User: An aspartate stands out in this site, on a target loop beside helices of a 90-residue minibinder. The target is a cyanophycin synthase-like N-terminal domain-containing protein from Eggerthellaceae.

Target sequence: MLRLCRARRATVQTRSVIEVERLTVRPDRVVCDVVVAPGAPRCSSPLLADHIRAAFPDVPSHACVNDDGDTFGAVLERTSLPHVLEHLVISLLARAEAASARGAGDGMVFVGTTEWTDEFAGRARVEVSFTDDLVALRAFRDATHFLNDAVLTCSP

Starting binder: MRRRYSLSGLLAGLAAAMRRSGASLSNVASFVRRFEESGAEALYLEFIIAGIRAALRSRRVNRWARRVLRRMLRHKERRLRRVRRRERRR

Computed backbone of the complex, before any changes:
């Protein structure tokens, strides 16, 4: 009985909270259309923020336009999951650039935007600049995977 | 819906450079609050603005990214003007 409950709960817990519906590589950015599943949390939490700070220590220091301050850290505990995704992708791109640009480092920067395209339906668009399209696509995959795992870990 | 704008590598690089100089920026949000409490908020905004302007001079930043950076720059410049007015009234 308890094992059946765990199996059913584990099956539900493996479902995505945020899903990539479409990735479009444009010459100057990747456009990612996502949907937050109905009934799933649409926003971060203090607990989710702890997981993000541990895995992405640079993310709180990203410059960000928000209502609470001048960095992403100012909203990290209470911002939309698509907005979190944007900053995770940017962090992964910066890591990949640092690894590939040994000794040549010119401080390459990555920028992004996030907006709800249909907030009622939970649909958002995340756009991020890139240097290498395959690296950017991998960054979206890995950031999405991390975010889904972290949100499910934080679920009561 | 409010549009979000972000900038990564420059601030990440600046945070790393400050760590190398012996300054601790392991929690930027806490650092910004300390600056605001100390009355140094204008200085921190000037630092961010200088970083955005440096990024705008880079040949590696494409046209779309420049548009994003210019929007961020305008927002931070308006913030700085408001902060400076507040500081003069103290």
């Amino acid at each position: 009985m308890l094992r059946l409950c765990r199996a059913r709960r584990a099956t539900v817990q493996t479902r995505s909270v945020i899903e990539v519906e479409r990735l479009t590589v444009r010459p100057d950015r990747v456009v990612c259309d996502v949907v937050v599943a109905p009934g799933a949390p649409r926003c971060s939490s203090p607990l989710l923020a702890d997981h993000i700070r541990a895995a992405f220590p640079d993310v709180p220091s990203h410059a960000c336009v928000n209502d609470d301050g001048d960095t992403f850290g100012a909203v990290l505990e209470r911002t939309s999951l698509p907005h979190v995704l944007e900053h995770l992708v940017i962090s992964l791109l910066a890591r990949a650039e640092a690894a590939s640009a040994r000794g040549a480092g010119d401080g390459m920067v990555f920028v992004g935007t996030t907006e709800w395209t249909d907030e009622f339906a939970g649909r958002a668009r995340v756009e991020v600049s890139f240097t290498d399209d395959l690296v950017a696509l991998r960054a979206f995959r890995d950031a999405t995977h991390f975010l889904n795992d972290a949100v499910l870990t934080c679920s009561p | 819906m409010r549009r979000r704008y972000s900038l990564s590598g420059l601030l990440a690089g600046l945070a790393a450079a400050m760590r190398r100089s012996g300054a601790s920026l392991s929690n930027v949000a806490s650092f910004v609050r300390r600056f605001e409490e100390s009355g140094a908020e204008a200085l921190y905004l000037e630092f961010i603005i200088a970083g955005i302007r440096a990024a705008l001079r880079s040949r590696r930043v494409n046209r779309w990214a420049r548009r994003v950076l210019r929007r961020m720059l305008r927002h931070k410049e308006r913030r700085l003007r408001r902060v400076r007015r507040r500081e003069r009234r103290r």

How do they fit together?

Advisor: Every structure and every change in binding here is a computed prediction, unconfirmed by experiment. The binder's first strand pairs with target backbone at A63 and V65 on one side and F110 to T114 on the other. Its third and fourth helices meet that aspartate, D70, while the loop between them reaches target E97 and D106. Each variant is compared with the parent sequence, meaning the best design so far.

User: What happens with R2P and K76L in the binder?

Advisor: Predicted binding is weaker, so neither mutation is kept. K76, on the fourth helix, forms a salt bridge with target D70 and hydrogen bonds to the backbone of target C64 and D70. Leucine can do neither. Proline loses the slight contacts of binder R2, and the binder shifts, loosening its strand's packing. The lost lysine seems the likelier cause.

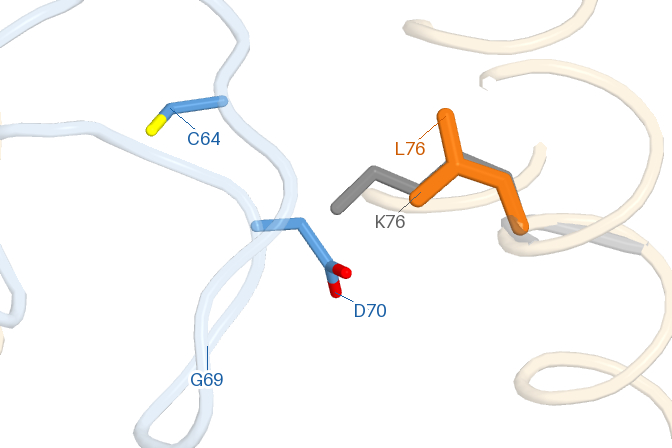
K76L near target C64, G69 and D70, with the old side chain gray, the new one orange and target residues blue. Here and below, any dashes link polar atoms that lie close in one sampled model; the description keeps to bonds found in a majority of the models.

User: What about R2T with R60K?

Advisor: The predicted effect is neutral, and the parent sequence stays. Binder position 2 remains marginal. Loop residue R60 forms salt bridges with target E97 and D106, whereas lysine retains only the packing against target M108. Perhaps a positive charge near those acids is enough.

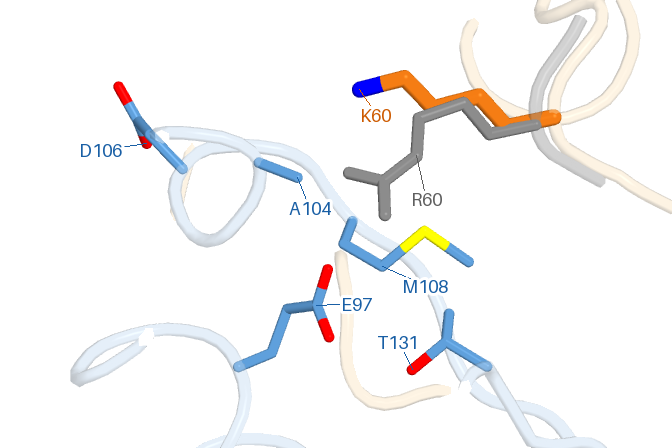
R60K with target E97, D106 and M108.

User: And A65L with R79K?

Advisor: This variant is strongly disfavored by the calculation. No reliable arrangement of the complex emerges, so only the old contacts offer clues. On the fourth helix, A65 grazes target V111 and S129, and R79 pairs with target D70. Leucine may crowd the first spot, or lysine may serve the second poorly.

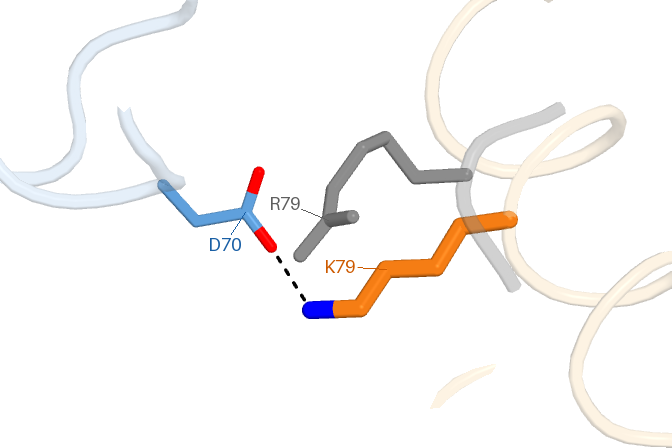
R79K beside target D70.

User: How do V68Y and L69I fare?

Advisor: The modelled interaction gets weaker. Both fourth-helix residues originally rest on target V111. Isoleucine keeps that contact, but tyrosine holds only valine's other partner, target T113. The binder moves, and its strand loses a backbone hydrogen bond to target T114 while R3 loses its salt bridge to target E115. The ring may be too bulky here.

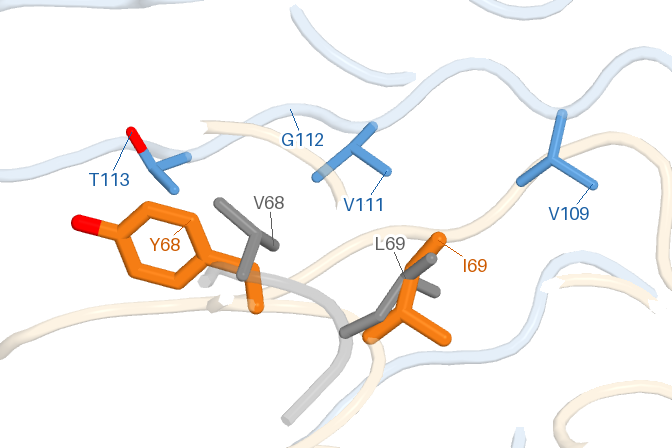
V68Y and L69I with target V109, V111 and T113.

User: What comes of R60Q and K76G?

Advisor: Predicted binding is much weaker, and the binder cannot be placed with any certainty. Neutral glutamine cannot replace the salt bridges to target E97 and D106, and glycine has no side chain to reach target D70. Glycine also tends to destabilize helices. Losing two charged anchors together is a plausible explanation.

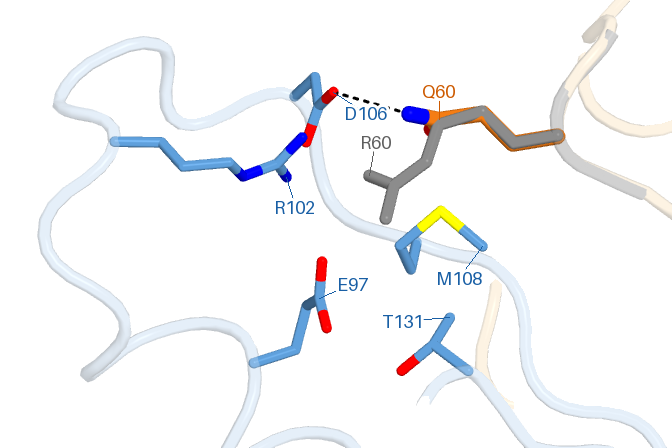
R60Q with target E97, R102, D106 and M108.

User: What do R4Y and S58N do?

Advisor: The predicted effect is positive, and both mutations enter the parent sequence. In the binder's strand, tyrosine preserves arginine's contact with target H83 and backbone pairing with T114, and adds packing against target N66 and T114. Loop position 58, previously without a lasting contact, now brushes target D106 through M108. The broad aromatic ring plausibly explains the gain, though neither mutation is tested alone.

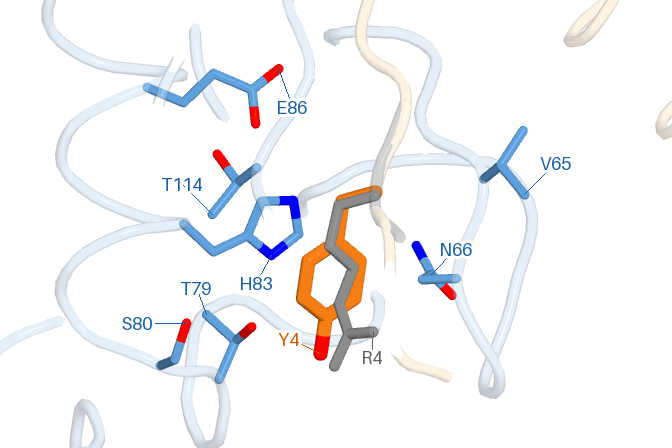
R4Y with target N66, H83 and T114.

User: How about R2M and H75D?

Advisor: Predicted binding is about the same, so neither is carried forward. Methionine gives up the faint contacts of binder R2 with target T114 through W116. On the fourth helix, aspartate lies against target V65 just as histidine does. Elsewhere, binder N58 gains a hydrogen bond to the backbone of target D106, and binder R3 stops packing against target E115. Both mutated positions seem fairly tolerant.

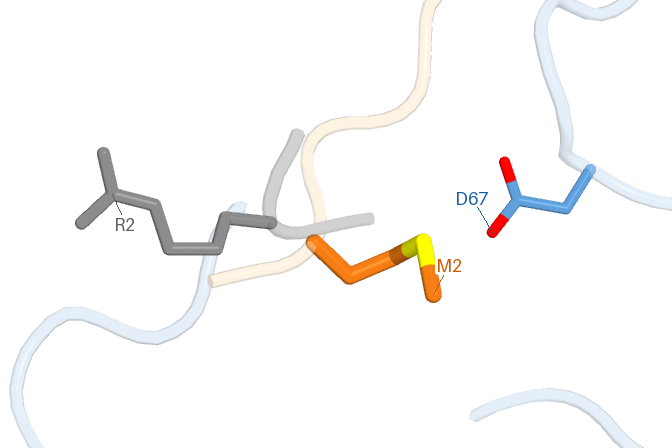
R2M shown with target D67.

User: What is the result of I48Y with A65E?

Advisor: The predicted effect is strongly negative. On the third helix, tyrosine keeps isoleucine's contact with target D70 and adds target A63. Glutamate presses against target V111 and S129, which alanine only skims, and hydrogen bonds to S129. Meanwhile binder Y44 moves from target T71 to D70, and binder L45 loses D70. These contacts do not readily explain so large a drop, although a charge beside a nonpolar valine could be costly.

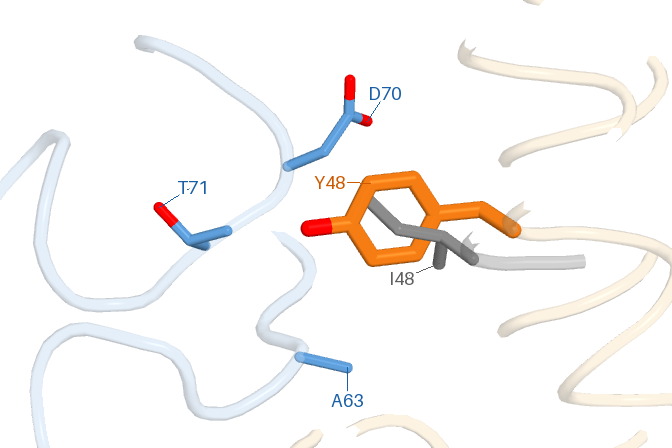
I48Y with target A63, D70 and T71.

User: And M1N with V68L?

Advisor: The modelled interaction is essentially unchanged, and the parent sequence stands. Binder M1 lies along target V65, N66 and D67, whereas asparagine hydrogen bonds to the backbone of target W116. Leucine at 68 keeps target V111 but not T113. Nearby, binder A65 gains packing against target V111 as binder W64 loses it. The exchanges appear to balance, suggesting room for a slightly larger aliphatic side chain at 68.

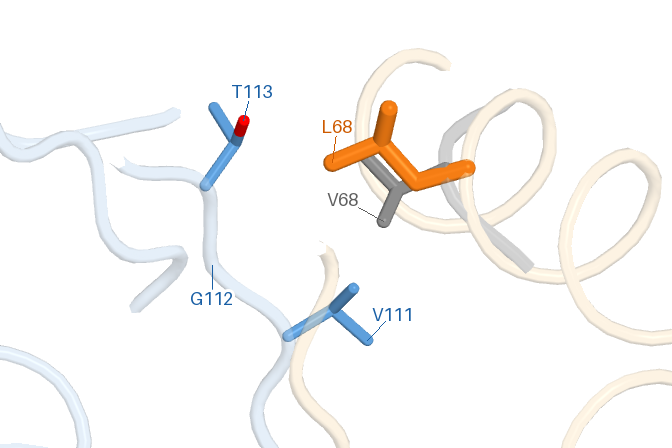
V68L with target V111, G112 and T113.

User: What follows from S6Y and K76I?

Advisor: The calculation strongly disfavors this pair. S6, in the middle of the binder's strand, hydrogen bonds to target E86 and H87 and pairs with the backbone of target G112. Tyrosine holds none of these, probably because its ring cannot fit where serine's small hydroxyl does. Isoleucine at 76 touches target V65 but forfeits lysine's bonds to target C64 and D70. The binder also shifts, and either mutation could be responsible.

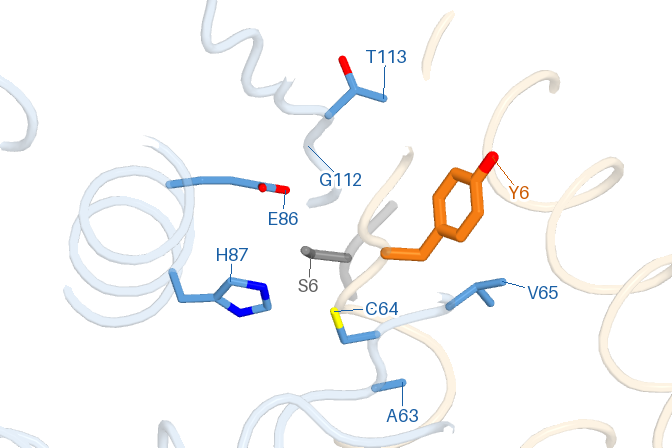
S6Y with target E86, H87 and G112.

User: What about L45D and R60V?

Advisor: The modelled interaction gets much weaker. L45, on the third helix, rests against target D70, so aspartate there brings two negative charges together. Valine at 60 loses the salt bridges to target E97 and D106 and scarcely reaches target M108. Both mutations look poorly matched to these acidic patches, and their shares cannot be separated.

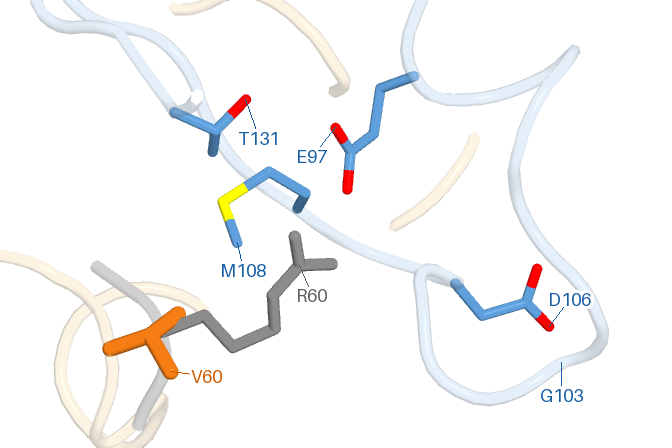
R60V with target E97, D106 and M108.

User: How does R60H with K76V compare?

Advisor: Predicted binding is far weaker. Histidine, shorter than arginine and mostly uncharged, finds no stable partner in place of target E97, D106 and M108. Valine trades lysine's bonds to target C64 and D70 for a glancing contact with target V65. This fits the idea that both positions need length and positive charge.

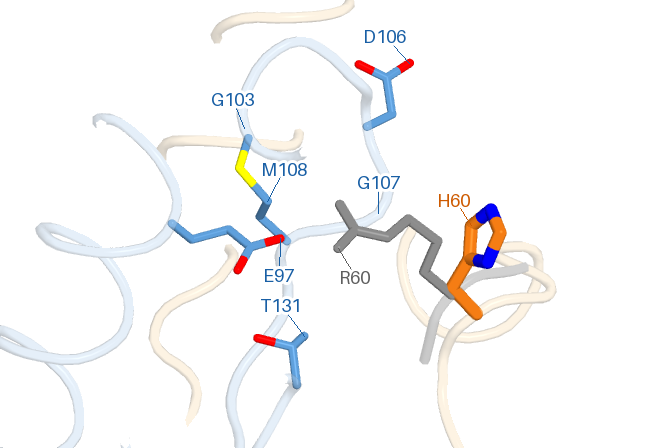
R60H with target E97, D106, G107 and M108.

User: And Y5F with A55M?

Advisor: The predicted effect is negative. Phenylalanine retains tyrosine's strand pairing with target V65 and its packing against target V65 and T113. On the third helix, methionine meets target V111's neighbor along the strand face, V109, more fully than alanine does. Binder K76 loses a hydrogen bond to the backbone of target D70, but the contacts at the mutated positions leave the decline unexplained.

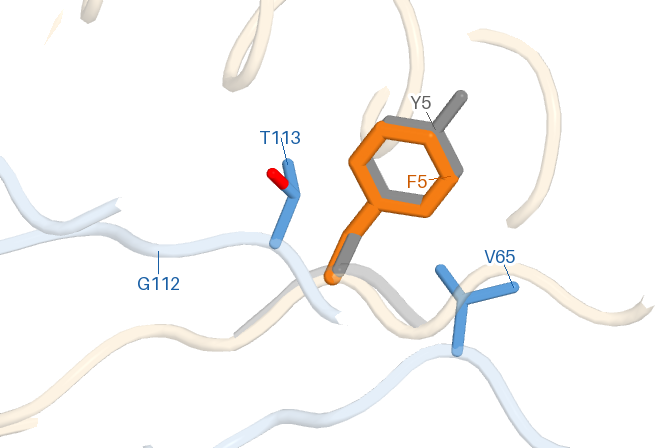
Y5F with target V65, G112 and T113.

User: What happens with R60D and A65L?

Advisor: They are heavily disfavored by the calculation, which yields no dependable structure for the complex. Aspartate would put a negative charge where arginine pairs with target E97 and D106, so repulsion is likely. Leucine may also overfill alanine's space beside target V111 and S129, as suspected in the earlier A65L variant.

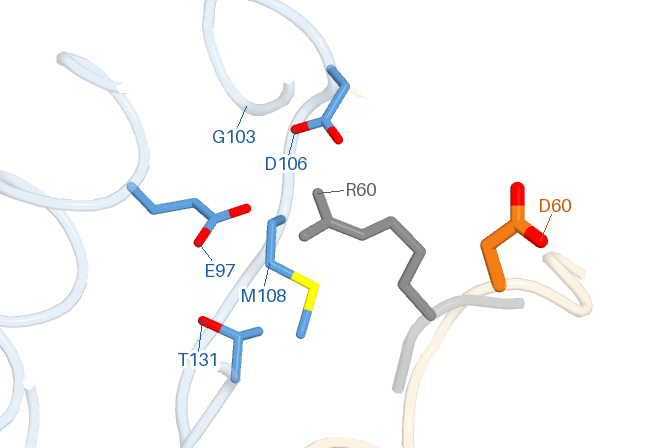
R60D laid onto the parent sequence's pose, with target E97, D106 and M108.

User: What do L7V and S8A do?

Advisor: Predicted binding is much stronger, and both mutations join the parent sequence. The two strand positions keep their backbone pairing with target A63 and F110. Leucine packs against target A63 and V109, while valine sits against V109 and V111. Alanine gives up serine's side-chain hydrogen bond and packing with target F110, keeps target I90 and adds target H62. Binder R3 and I48 also gain contacts, with target T113 and A63 respectively. Valine's preference for strands and alanine's small nonpolar side chain may together seat the strand more snugly.

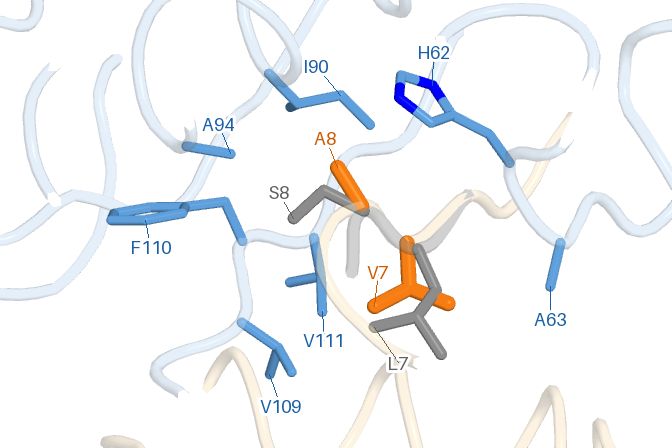
L7V and S8A with target H62, A63, I90, V109, F110 and V111.

User: How do Y5L and W64F fare?

Advisor: The modelled interaction gets weaker. Leucine keeps tyrosine's contacts with target V65 and T113. On the fourth helix, phenylalanine covers the same target residues as tryptophan, namely D28, R29, V111 and E127 through S129, and its backbone adds a hydrogen bond to D28. Binder V68 loses target T113. With so few partners changed, the cause is unclear, though the smaller side chains may fill their spaces less completely.

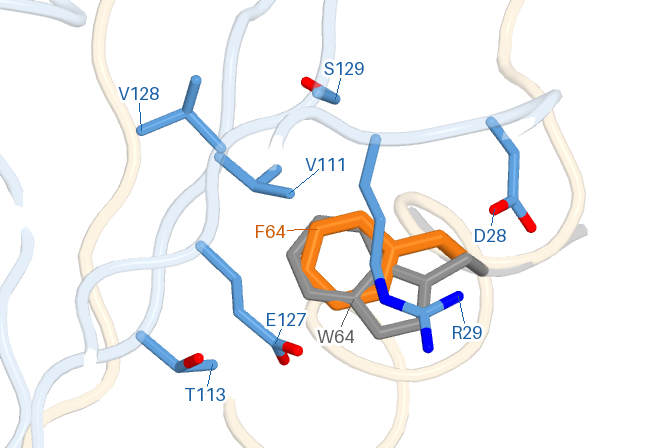
W64F with target D28, R29, V111, E127, V128 and S129.

User: And A12P with N27D?

Advisor: The calculation has no real preference, so the parent sequence is retained. A12, on the first helix, only brushes target G107, and proline loses that. Loop position 27 has no persistent contact as either residue. Both probably lie too far toward the margins to matter much.

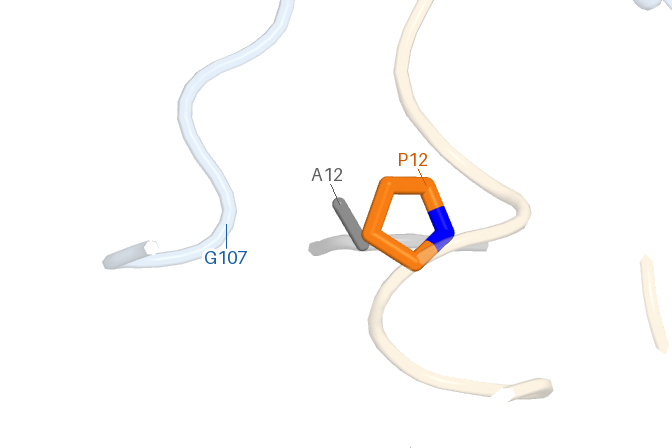
A12P shown with target G107.

User: Which design comes out best, and what does this target want from a binder?

Advisor: The best carries R4Y, L7V, S8A and S58N. Its predicted binding is much stronger than the starting binder's, and its interface is modelled with confidence.

Final binder: MRRYYSVAGLLAGLAAAMRRSGASLSNVASFVRRFEESGAEALYLEFIIAGIRAALRNRRVNRWARRVLRRMLRHKERRLRRVRRRERRR

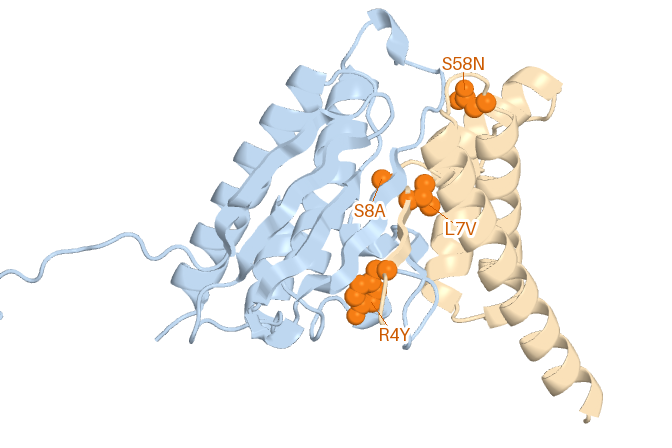
The whole final complex, with the target pale blue, the binder pale orange and side chains that differ from the start as orange spheres.

The predictions favor a binder strand that pairs with target backbone on both sides, with tyrosines at 4 and 5, a small hydrogen-bonding serine at 6 facing target E86 and H87, and compact nonpolar residues at 7 and 8. They also favor long, positive side chains at the acidic patches: arginine or lysine at 60 for target E97 and D106, and binder K76 and R79 for target D70. Around target V111, the preferred binder residues are tryptophan at 64, alanine at 65 and valine or leucine at 68.

Disfavored variants remove the charge at binder 60 or 76, put acids at 45 or 60, enlarge 6 or 65, place a ring at 68, or shrink 5 or 64. Because the mutations all come in pairs, each preference for a single position remains an inference.